# Designing a nanobody against a Vibrio photolyase

A phenylalanine on one of the target's helices sits amid the site, with a tyrosine a turn away and a strand running nearby. The target is deoxyribodipyrimidine photo-lyase from Vibrio, possibly a single domain of it, and the binder is a nanobody. All structures and binding outcomes here come from computation, and none from an assay.

Target sequence: MKLVWLRRDLRAVDNAALNEALISGEPVCALFVATPQQWQQHDLAPIQADLIYRRLFALQEELSALNVPLLYREVATFADSVDAVQQVAVASGAKQVLANRDYELNEQKRDALAAERLQQHGIDWHSFDDKCVMAPGSV

Starting nanobody: EVQLVESGGGLVQTGGSLRLSCTASGSLSENFMMGWYRQVPGTQYELVAGIAGNSHTFYEDSVKGRFTISRDNAKNTLYLQMNSLKPEDTGMYYCAGWSYDLFTRSWGQGTQVTVSS

Structure prediction before any mutation:
């Protein structure tokens, strides 16, 4: 069983971690962990939160077409999100957790903590460069 | 695993109001995403409103300001308050929810909403 941890990469198309997970034909689950309190602390606009949830409902349909369940968790902080990922990975019998890299400092620290804790449970952490092309400042 | 039962549909005049209810078999938790969908005859299902966690809500543009989604976890019930109803709101309304452990989309039999001109 492979677990794909989705963060900002809420899509079923051109998703490096998801594509890698699907190659072997093993069962794949996806997980999103919402941190609404942390979003407010980092000045995430309410409309950006709305877009995340709209995307999740659409993504659920897209992943269902791939036989990939979308699991949802809601926690308070980044540290709690690592605990949620660990708990889901252990409970599901996942041998690997796959994620697309985040390059922001706080997210890199969160991911390093996740990799360390998963390794303590014999669960491999794999991260991928997601080549989603975005033109910064382009409109 | 989660069974959903919709109610509260009916016939109403343009400008009227209805309140839809969706009762779940089992405890609703903050890990549960729920929504209301509708199908107008001859069309695809569309997401009308959704709720995630305890209070984050979102709406399809055509119903913003007229519809309000809410949930009461003590009663295991999701609501859709529909105000200022229009004939184009006519359709079969379905409640959907996703379980914590598995992707299981449960639908009830739906509840008919008919808005006369």
């Amino acid at each position: 069983m492979k677990l794909v941890w989705l963060r900002r990469d809420l899509r079923a198309v051109d998703n490096a971690a998801l594509n890698e997970a699907l190659i072997s034909g093993e069962p794949v689950c996806a997980l999103f962990v919402a941190t609404p309190q942390q979003w407010q602390q980092h000045d995430l606009a309410p409309i950006q939160a709305d877009l995340i949830y709209r995307r999740l409902f659409a993504l659920q349909e897209e992943l269902s077409a791939l036989n990939v369940p979308l699991l949802y968790r809601e926690v308070a902080t980044f540290a709690d999100s690592v605990d949620a990922v660990q708990q889901v990975a252990v409970a599901s019998g996942a041998k690997q957790v796959l994620a697309n890299r985040d390059y922001e400092l706080n997210e890199q620290k969160r991911d390093a903590l996740a990799a360390e804790r998963l390794q303590q449970h014999g669960i491999d952490w794999h991260s991928f460069d997601d080549k989603c092309v975005m033109a910064p400042g382009s409109v | 695993e989660v069974q959903l039962v919709e109610s509260g549909g009916g016939l109403v005049q343009t400008g009227g109001s209805l309140r839809l209810s969706c009762t779940a078999s089992g405890s609703l938790s903050e890990n549960f995403m729920m929504g209301w969908y509708r199908q107008v005859p001859g069309t695809q299902y569309e997401l009308v409103a959704g709720i995630a966690g305890n209070s984050h809500t979102f709406y399809e543009d055509s119903v913003k300001g007229r519809f309000t989604i809410s949930r009461d976890n003590a009663k295991n019930t999701l609501y859709l308050q529909m105000n200022s109803l229009k004939p184009e709101d006519t359709g079969m309304y379905y409640c959907a929810g996703w379980s914590y452990d598995l992707f299981t989309r449960s639908w009830g039999q739906g509840t008919q909403v008919t808005v006369s001109s």

Numbering runs sequentially along each chain, with no antibody scheme. The phenylalanine is target Phe57, touched at the outset by binder Met33, Leu47, Phe58 and Trp98. Each step makes substitutions in the working design, the best so far, and is compared with it.

## G53L and W98R

Is it true that G53L in CDR2 and W98R in CDR3 leave binding unaffected? No, predicted binding drops, and we discard both.

Binder Gly53 grazes target Tyr72 and Glu74, while binder Trp98 packs on target Phe57 and Gln60 and hydrogen-bonds to the latter. The variant cannot be placed with confidence. A charge beside the phenylalanine may be costly, but the leucine could equally be responsible.

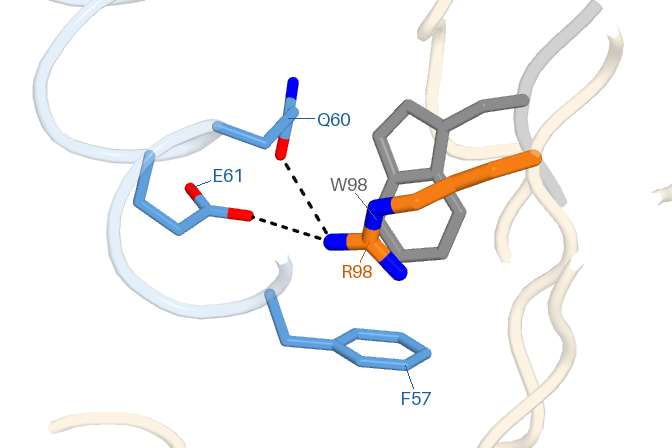
W98R with target Phe57, Gln60 and Glu61; close-ups show the old side chain in gray, the new in orange and the target in blue. Only one of the repeated predictions is pictured each time, with dashes for its possible hydrogen bonds; a bond that most other predictions lack is treated as absent in the text.

## M33L, L102A and F103R

Is binding better after M33L in CDR1, with L102A and F103R in CDR3, or not? Better, the model says, and all three enter the working design.

Binder Leu33 keeps the methionine's contacts with target Leu56, Phe57 and Tyr72. Binder Ala102, like the leucine, only brushes target Leu71. Binder Arg103 retains the phenylalanine's packing on target Pro69 but loses it on Gln60 and Ser64. These contacts neither explain the gain nor single out a substitution.

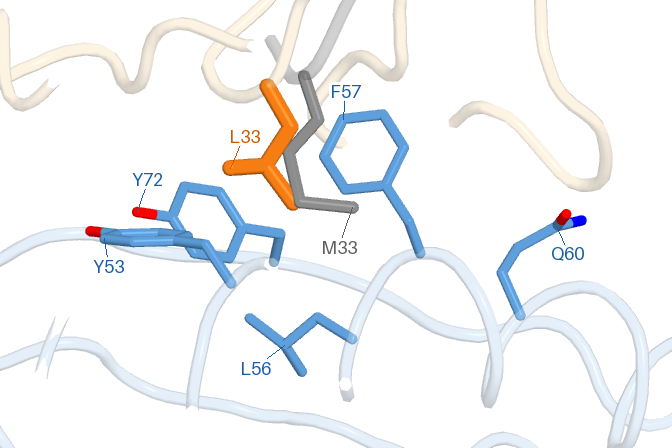
M33L with target Tyr53, Leu56, Phe57, Gln60 and Tyr72.

## T104R

Would swapping in the T104R variant improve our binder? No, it is predicted to be a lateral move, so the threonine stays.

In CDR3, Thr104 has no lasting contact, and arginine merely skims target Gln60 and Ser64. Binder Arg105 gains packing on target Glu61, to no evident benefit.

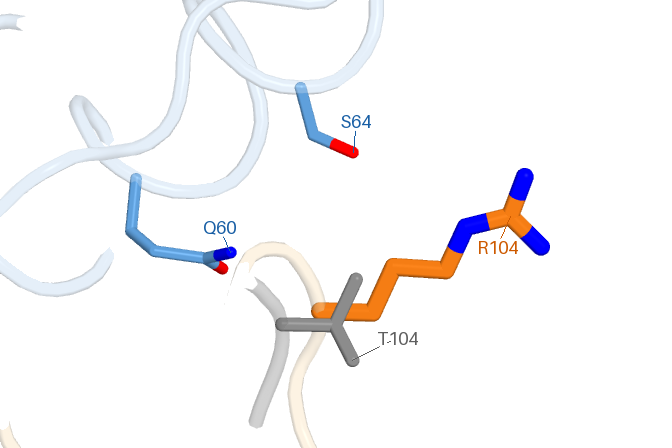
T104R with target Gln60 and Ser64.

## W98I

Is the W98I variant predicted to be the better binder? Yes, by a wide margin, and we carry it forward.

Where tryptophan packs on target Phe57 and Gln60, isoleucine also reaches Leu56, Leu70 and Tyr72. Binder Gly97 gains a backbone hydrogen bond to target Gln60, and binder Ser99 pairs backbones with target Tyr72. A compact hydrophobic side chain apparently lets CDR3 settle between helix and strand. That seems to outweigh two lost salt bridges, from binder Asp61 to target Arg54 and from binder Arg105 to target Glu61.

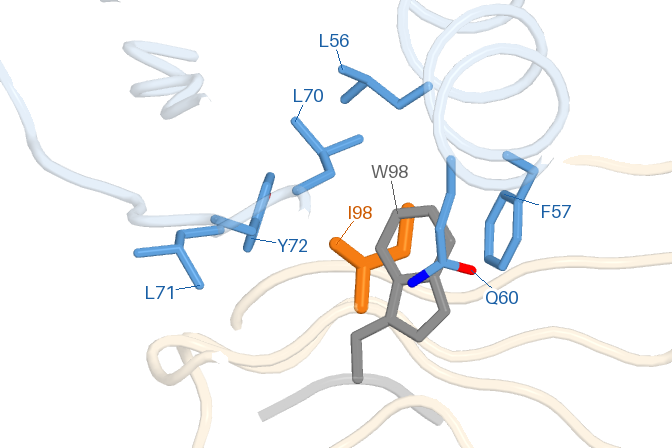
W98I with target Leu56, Phe57, Gln60, Leu70, Leu71 and Tyr72.

## E30S and S55G

Can we make E30S in CDR1 and S55G in CDR2 without affecting binding? Yes, the prediction is essentially unchanged, and neither is adopted.

Binder residue 30 only grazes target Glu74 in either form, so removing its like charge probably relieves little. Binder residue 55 has no stable contact before or after.

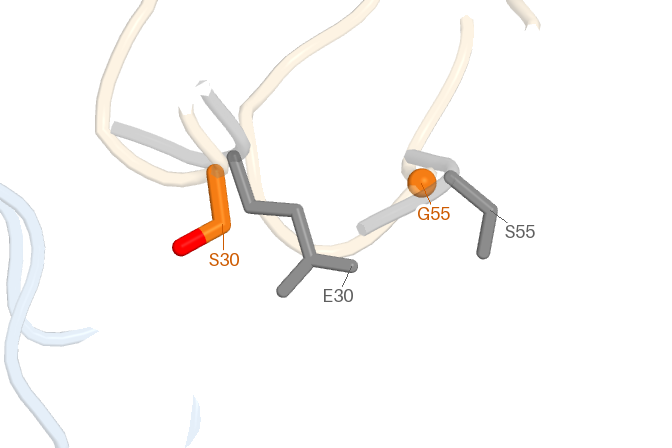
E30S and S55G, with no target residue near enough to draw.

## D101V

Does D101V make binding better, or not? Not better: predicted binding holds level, and we keep the aspartate.

This CDR3 residue lightly touches target Leu71 and Arg73, and valine brushes only Leu71. Binder Asn31 gains packing on target Arg73 as binder Leu47 loses it on target Arg54, which looks like an even trade.

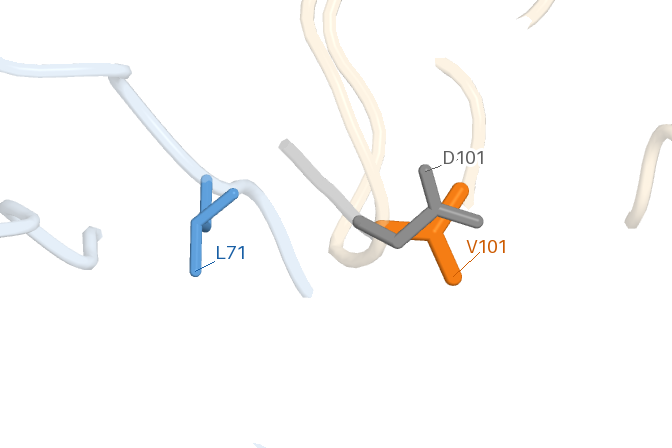
D101V with target Leu71.

## A52Y, G97R and R105L

Would a variant carrying A52Y, G97R and R105L improve on the working design? No, it is a large predicted setback, and we leave it behind.

Beforehand, Ala52 in CDR2 packs on target Tyr53. In CDR3, Gly97 bonds through its backbone to target Gln60 and Arg105 rests on target Pro69. Afterwards no reliable pose emerges. Enlarging two tiny interface residues could cause crowding, though we cannot apportion the blame.

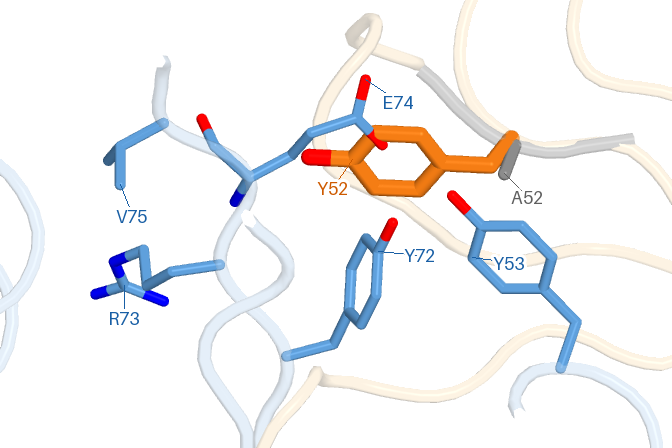
A52Y laid onto the earlier design's pose, with target Tyr53, Tyr72, Arg73, Glu74 and Val75.

## G35L

Should we expect the G35L variant to be the better binder? No, it is predicted to be far worse, so glycine remains.

At the end of CDR1, Gly35 hardly meets target Phe57, whereas leucine packs against it. But binder Phe58 loses that same ring, binder Ser99 loses its backbone pairing with target Tyr72, and binder Tyr100 its packing on target Arg73. Binder Phe32 picks up target Tyr72, evidently too little compensation. The leucine seems to act as a wedge.

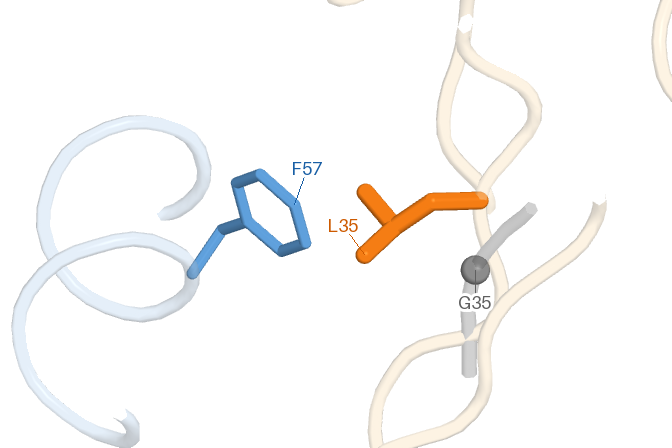
G35L with target Phe57.

## N31I and L33A

Is it true that N31I and L33A, both in CDR1, make no difference? No, modelled binding falls sharply, and both are dropped.

Binder Asn31 skims target Tyr72 and Glu74, and isoleucine finds no steady partner. Binder Leu33 spans target Tyr53, Leu56, Phe57 and Tyr72, while alanine reaches only Phe57. Despite some new packing elsewhere, binder Ile98 also loses target Leu70 and Tyr72. A hollow in the hydrophobic center is a plausible cause, though L33A is not tested alone.

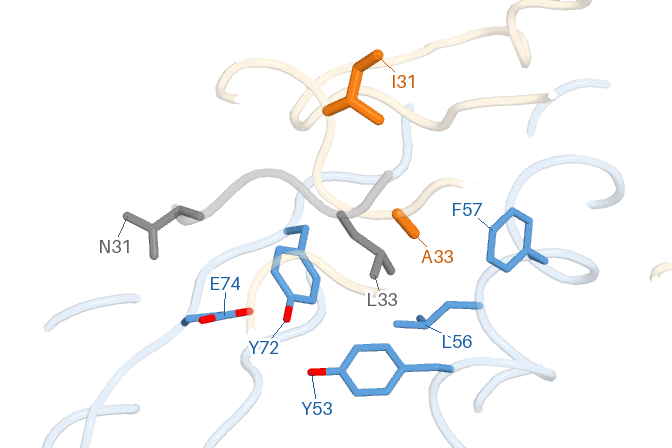
L33A and N31I with target Tyr53, Leu56, Phe57, Tyr72 and Glu74.

## L33I

Is binding better after L33I, or not? It is predicted to be worse, and leucine stays.

Isoleucine keeps target Tyr53, Phe57 and Tyr72 but misses Leu56, which both methionine and leucine reach. Its branch next to the backbone presumably fits less well, so shape matters even between isomers.

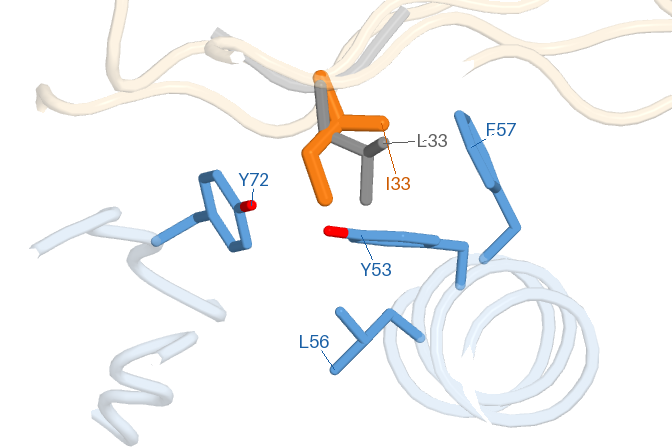
L33I with target Tyr53, Leu56, Phe57 and Tyr72.

## R105I

Would switching to R105I give us a better binder? No, the prediction is a draw, and the working design stands.

Binder Arg105 lies against target Pro69, while isoleucine makes no lasting contact. In this pose the arginine appears to contribute little.

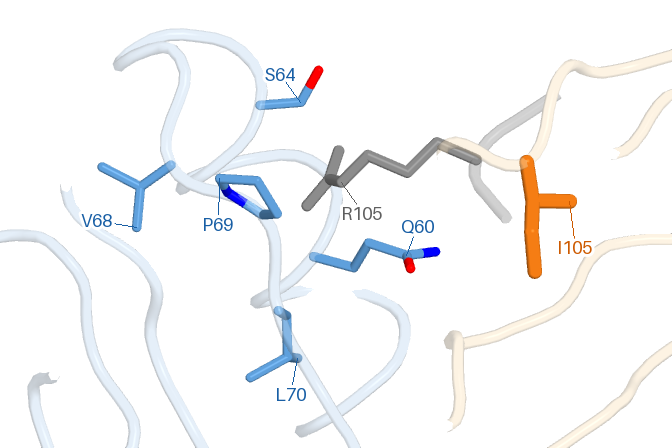
R105I with target Gln60, Ser64, Val68, Pro69 and Leu70.

## G53N

Is the G53N variant predicted to bind better? Yes, and it becomes the working design.

Binder Gly53 by now has a backbone hydrogen bond to target Glu74, yet asparagine has no steady contact at all. Instead the pose shifts. Binder Asn54 hydrogen-bonds to target Tyr53 and Glu74, and binder Phe32 packs on target Tyr72. Binder Leu33 gives up target Leu56 and Tyr72, and binder Leu47 leaves target Arg54. The benefit seems indirect, perhaps through a reshaped CDR2.

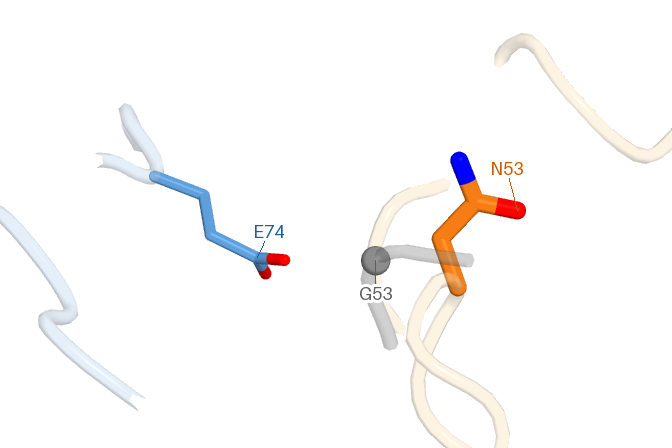
G53N with target Glu74.

## R103Y

Does R103Y leave binding as it is? No, computed binding declines, so we retain arginine.

In the current pose, binder Arg103 hydrogen-bonds to target Asn67 and, through its backbone, to target Gln60 and Ser64, while packing on Pro69. Tyrosine keeps only the packing. Binder Asp101 also loses target Leu71, and binder Ala102 its backbone pairing with target Leu70. A flexible polar side chain may seat this loop better than a ring does.

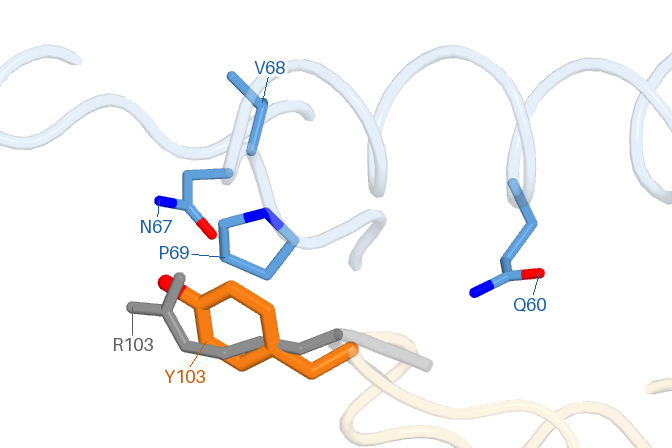
R103Y with target Gln60, Asn67, Val68 and Pro69.

## R105D

Is binding better with R105D, or not? It is far worse in the model, and we reject it.

Binder Arg105 now packs on target Phe57 and hydrogen-bonds to its backbone and to target Gln60. Aspartate only packs on Gln60, and binder residues 101 to 103 lose contacts, including the pairing with target Leu70. Since isoleucine is tolerated in the earlier pose, the trouble may be the negative charge, near target Glu61.

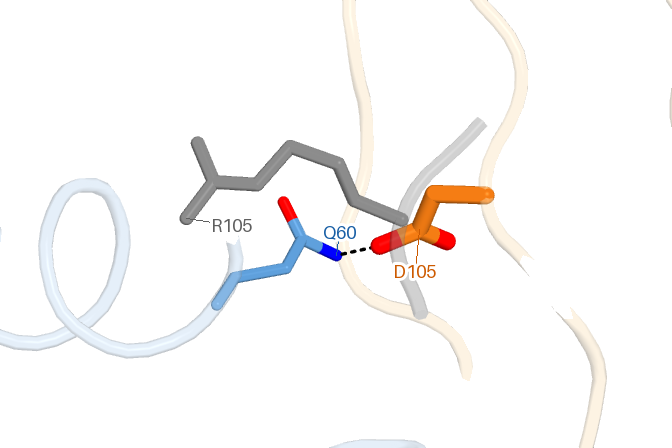
R105D with target Gln60, the old binder laid onto the new pose.

## A102W

Would trading up in size with A102W improve our binder? No, the predicted setback is severe, and alanine stays.

Binder Ala102 pairs its backbone with target Leu70. Tryptophan loses that bond and only grazes target Pro69 and Leu71. Binder Arg103 loses its backbone bonds to target Gln60 and Ser64, and binder His56 leaves target Ala49. The bulky ring probably keeps the loop from lying along the strand.

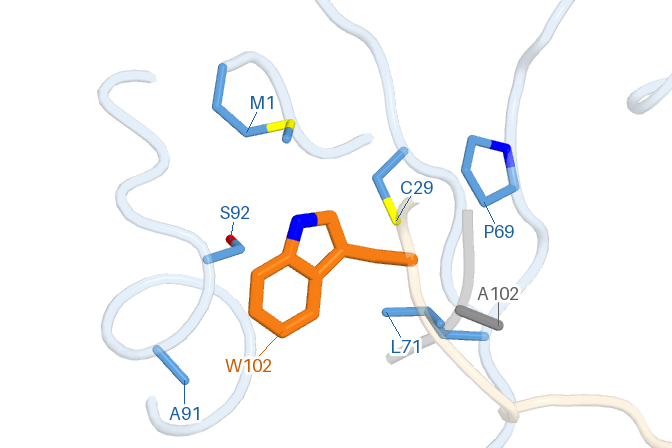
A102W with target Met1, Cys29, Pro69, Leu71, Ala91 and Ser92, the old binder laid onto the new pose.

## A52V

Is the A52V variant predicted to be the stronger binder? No, it is much weaker, and we set it aside.

Both side chains pack on target Tyr53, but with valine the pose shifts. Binder Asn54 loses its bonds to target Tyr53 and Glu74, and binder Phe32 leaves target Tyr72. New contacts from binder Asn53, Ile98 and Tyr100 do not make up for this. Even two extra methyl groups seem too many, consistent with the earlier variant containing A52Y.

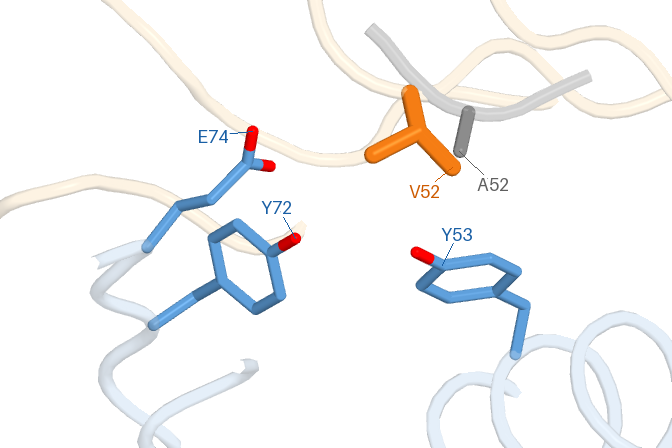
A52V with target Tyr53, Tyr72 and Glu74.

## N54S, H56Y and R105I

Is it true that N54S and H56Y in CDR2, together with R105I, leave binding unaffected? No, predicted binding drops, and this variant is not kept.

Binder Ser54 still bonds to target Glu74 but no longer to Tyr53. Binder Tyr56 keeps the histidine's packing on target Ala49 and Tyr53 and a bond to Asp50, adding one to the backbone of Pro46. Binder Ile105 loses the arginine's contacts. As the pose shifts, binder Leu33 regains target Tyr72, but binder Phe32 and Tyr100 lose it. That rearrangement may be the cost, though no single substitution is isolated.

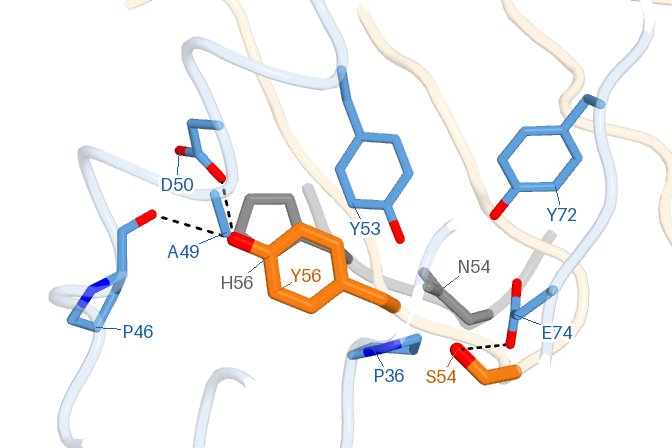
H56Y and N54S with target Pro36, Pro46, Ala49, Asp50, Tyr53, Tyr72 and Glu74.

## T104R and R105I

Is binding better after T104R and R105I together, or not? Better, by prediction, and we adopt both.

Binder Arg104, like threonine, only skims target Gln60 and Ser64. Binder Ile105 trades the arginine's hydrogen bonds for packing on target Phe57, Gln60 and Glu61. Binder Phe32 gains target Leu56, while binder Arg103 loses a bond to target Asn67. Each substitution is neutral alone in an earlier design, so the gain may depend on their pairing or on the changes made since.

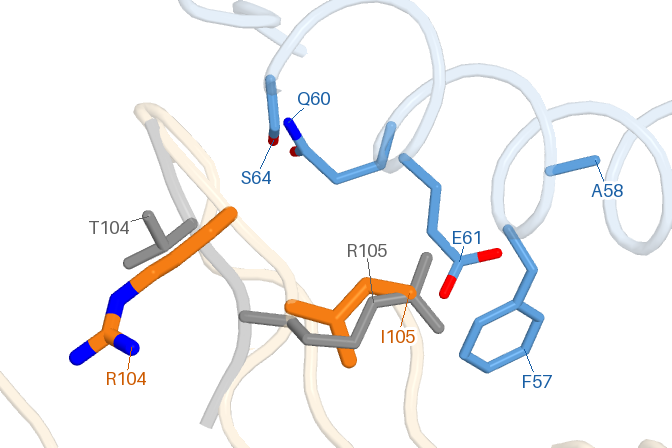
R105I and T104R with target Phe57, Ala58, Gln60, Glu61 and Ser64.

## The design and its target

The best design carries M33L, G53N, W98I, L102A, F103R, T104R and R105I. It is predicted to bind far better than the start, with a confidently modelled interface.

Final nanobody: EVQLVESGGGLVQTGGSLRLSCTASGSLSENFLMGWYRQVPGTQYELVAGIANNSHTFYEDSVKGRFTISRDNAKNTLYLQMNSLKPEDTGMYYCAGISYDARRISWGQGTQVTVSS

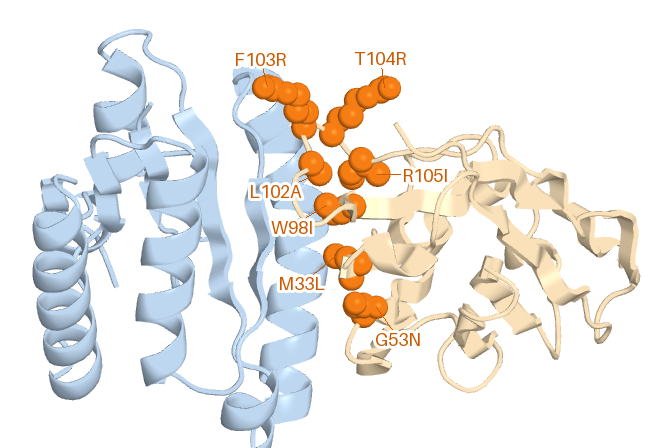
The final complex, with the target pale blue, the binder pale orange and side chains that differ from the start as orange spheres.

So what does this target want? The predictions favor a hydrophobic collar around target Phe57, formed by binder Leu33, Tyr37, Leu47, Phe58, Ile98 and Ile105, with binder Phe32 covering target Leu56 and Tyr72. Fit appears to count for more than size: isoleucine beats tryptophan at binder position 98, and leucine beats isoleucine at 33.

They also favor CDR3 lying along the target's strand, with binder Tyr100 and Ala102 pairing backbones with target Tyr72 and Leu70, and arginine at binder position 103. In CDR2, asparagine at 53 helps, apparently indirectly, while binder Asn54 and His56 offer hydrogen bonds to target Tyr53 and Asp50. At the rim, binder Glu60 and Asp101 form salt bridges with target Arg54 and Arg73, though such bridges look secondary to packing.

The predictions disfavor added bulk at binder Gly35, Ala52 and Ala102, tyrosine at 103 and aspartate at 105. Above all, they favor side chains that fill the space around target Phe57 without pushing CDR3 off the strand.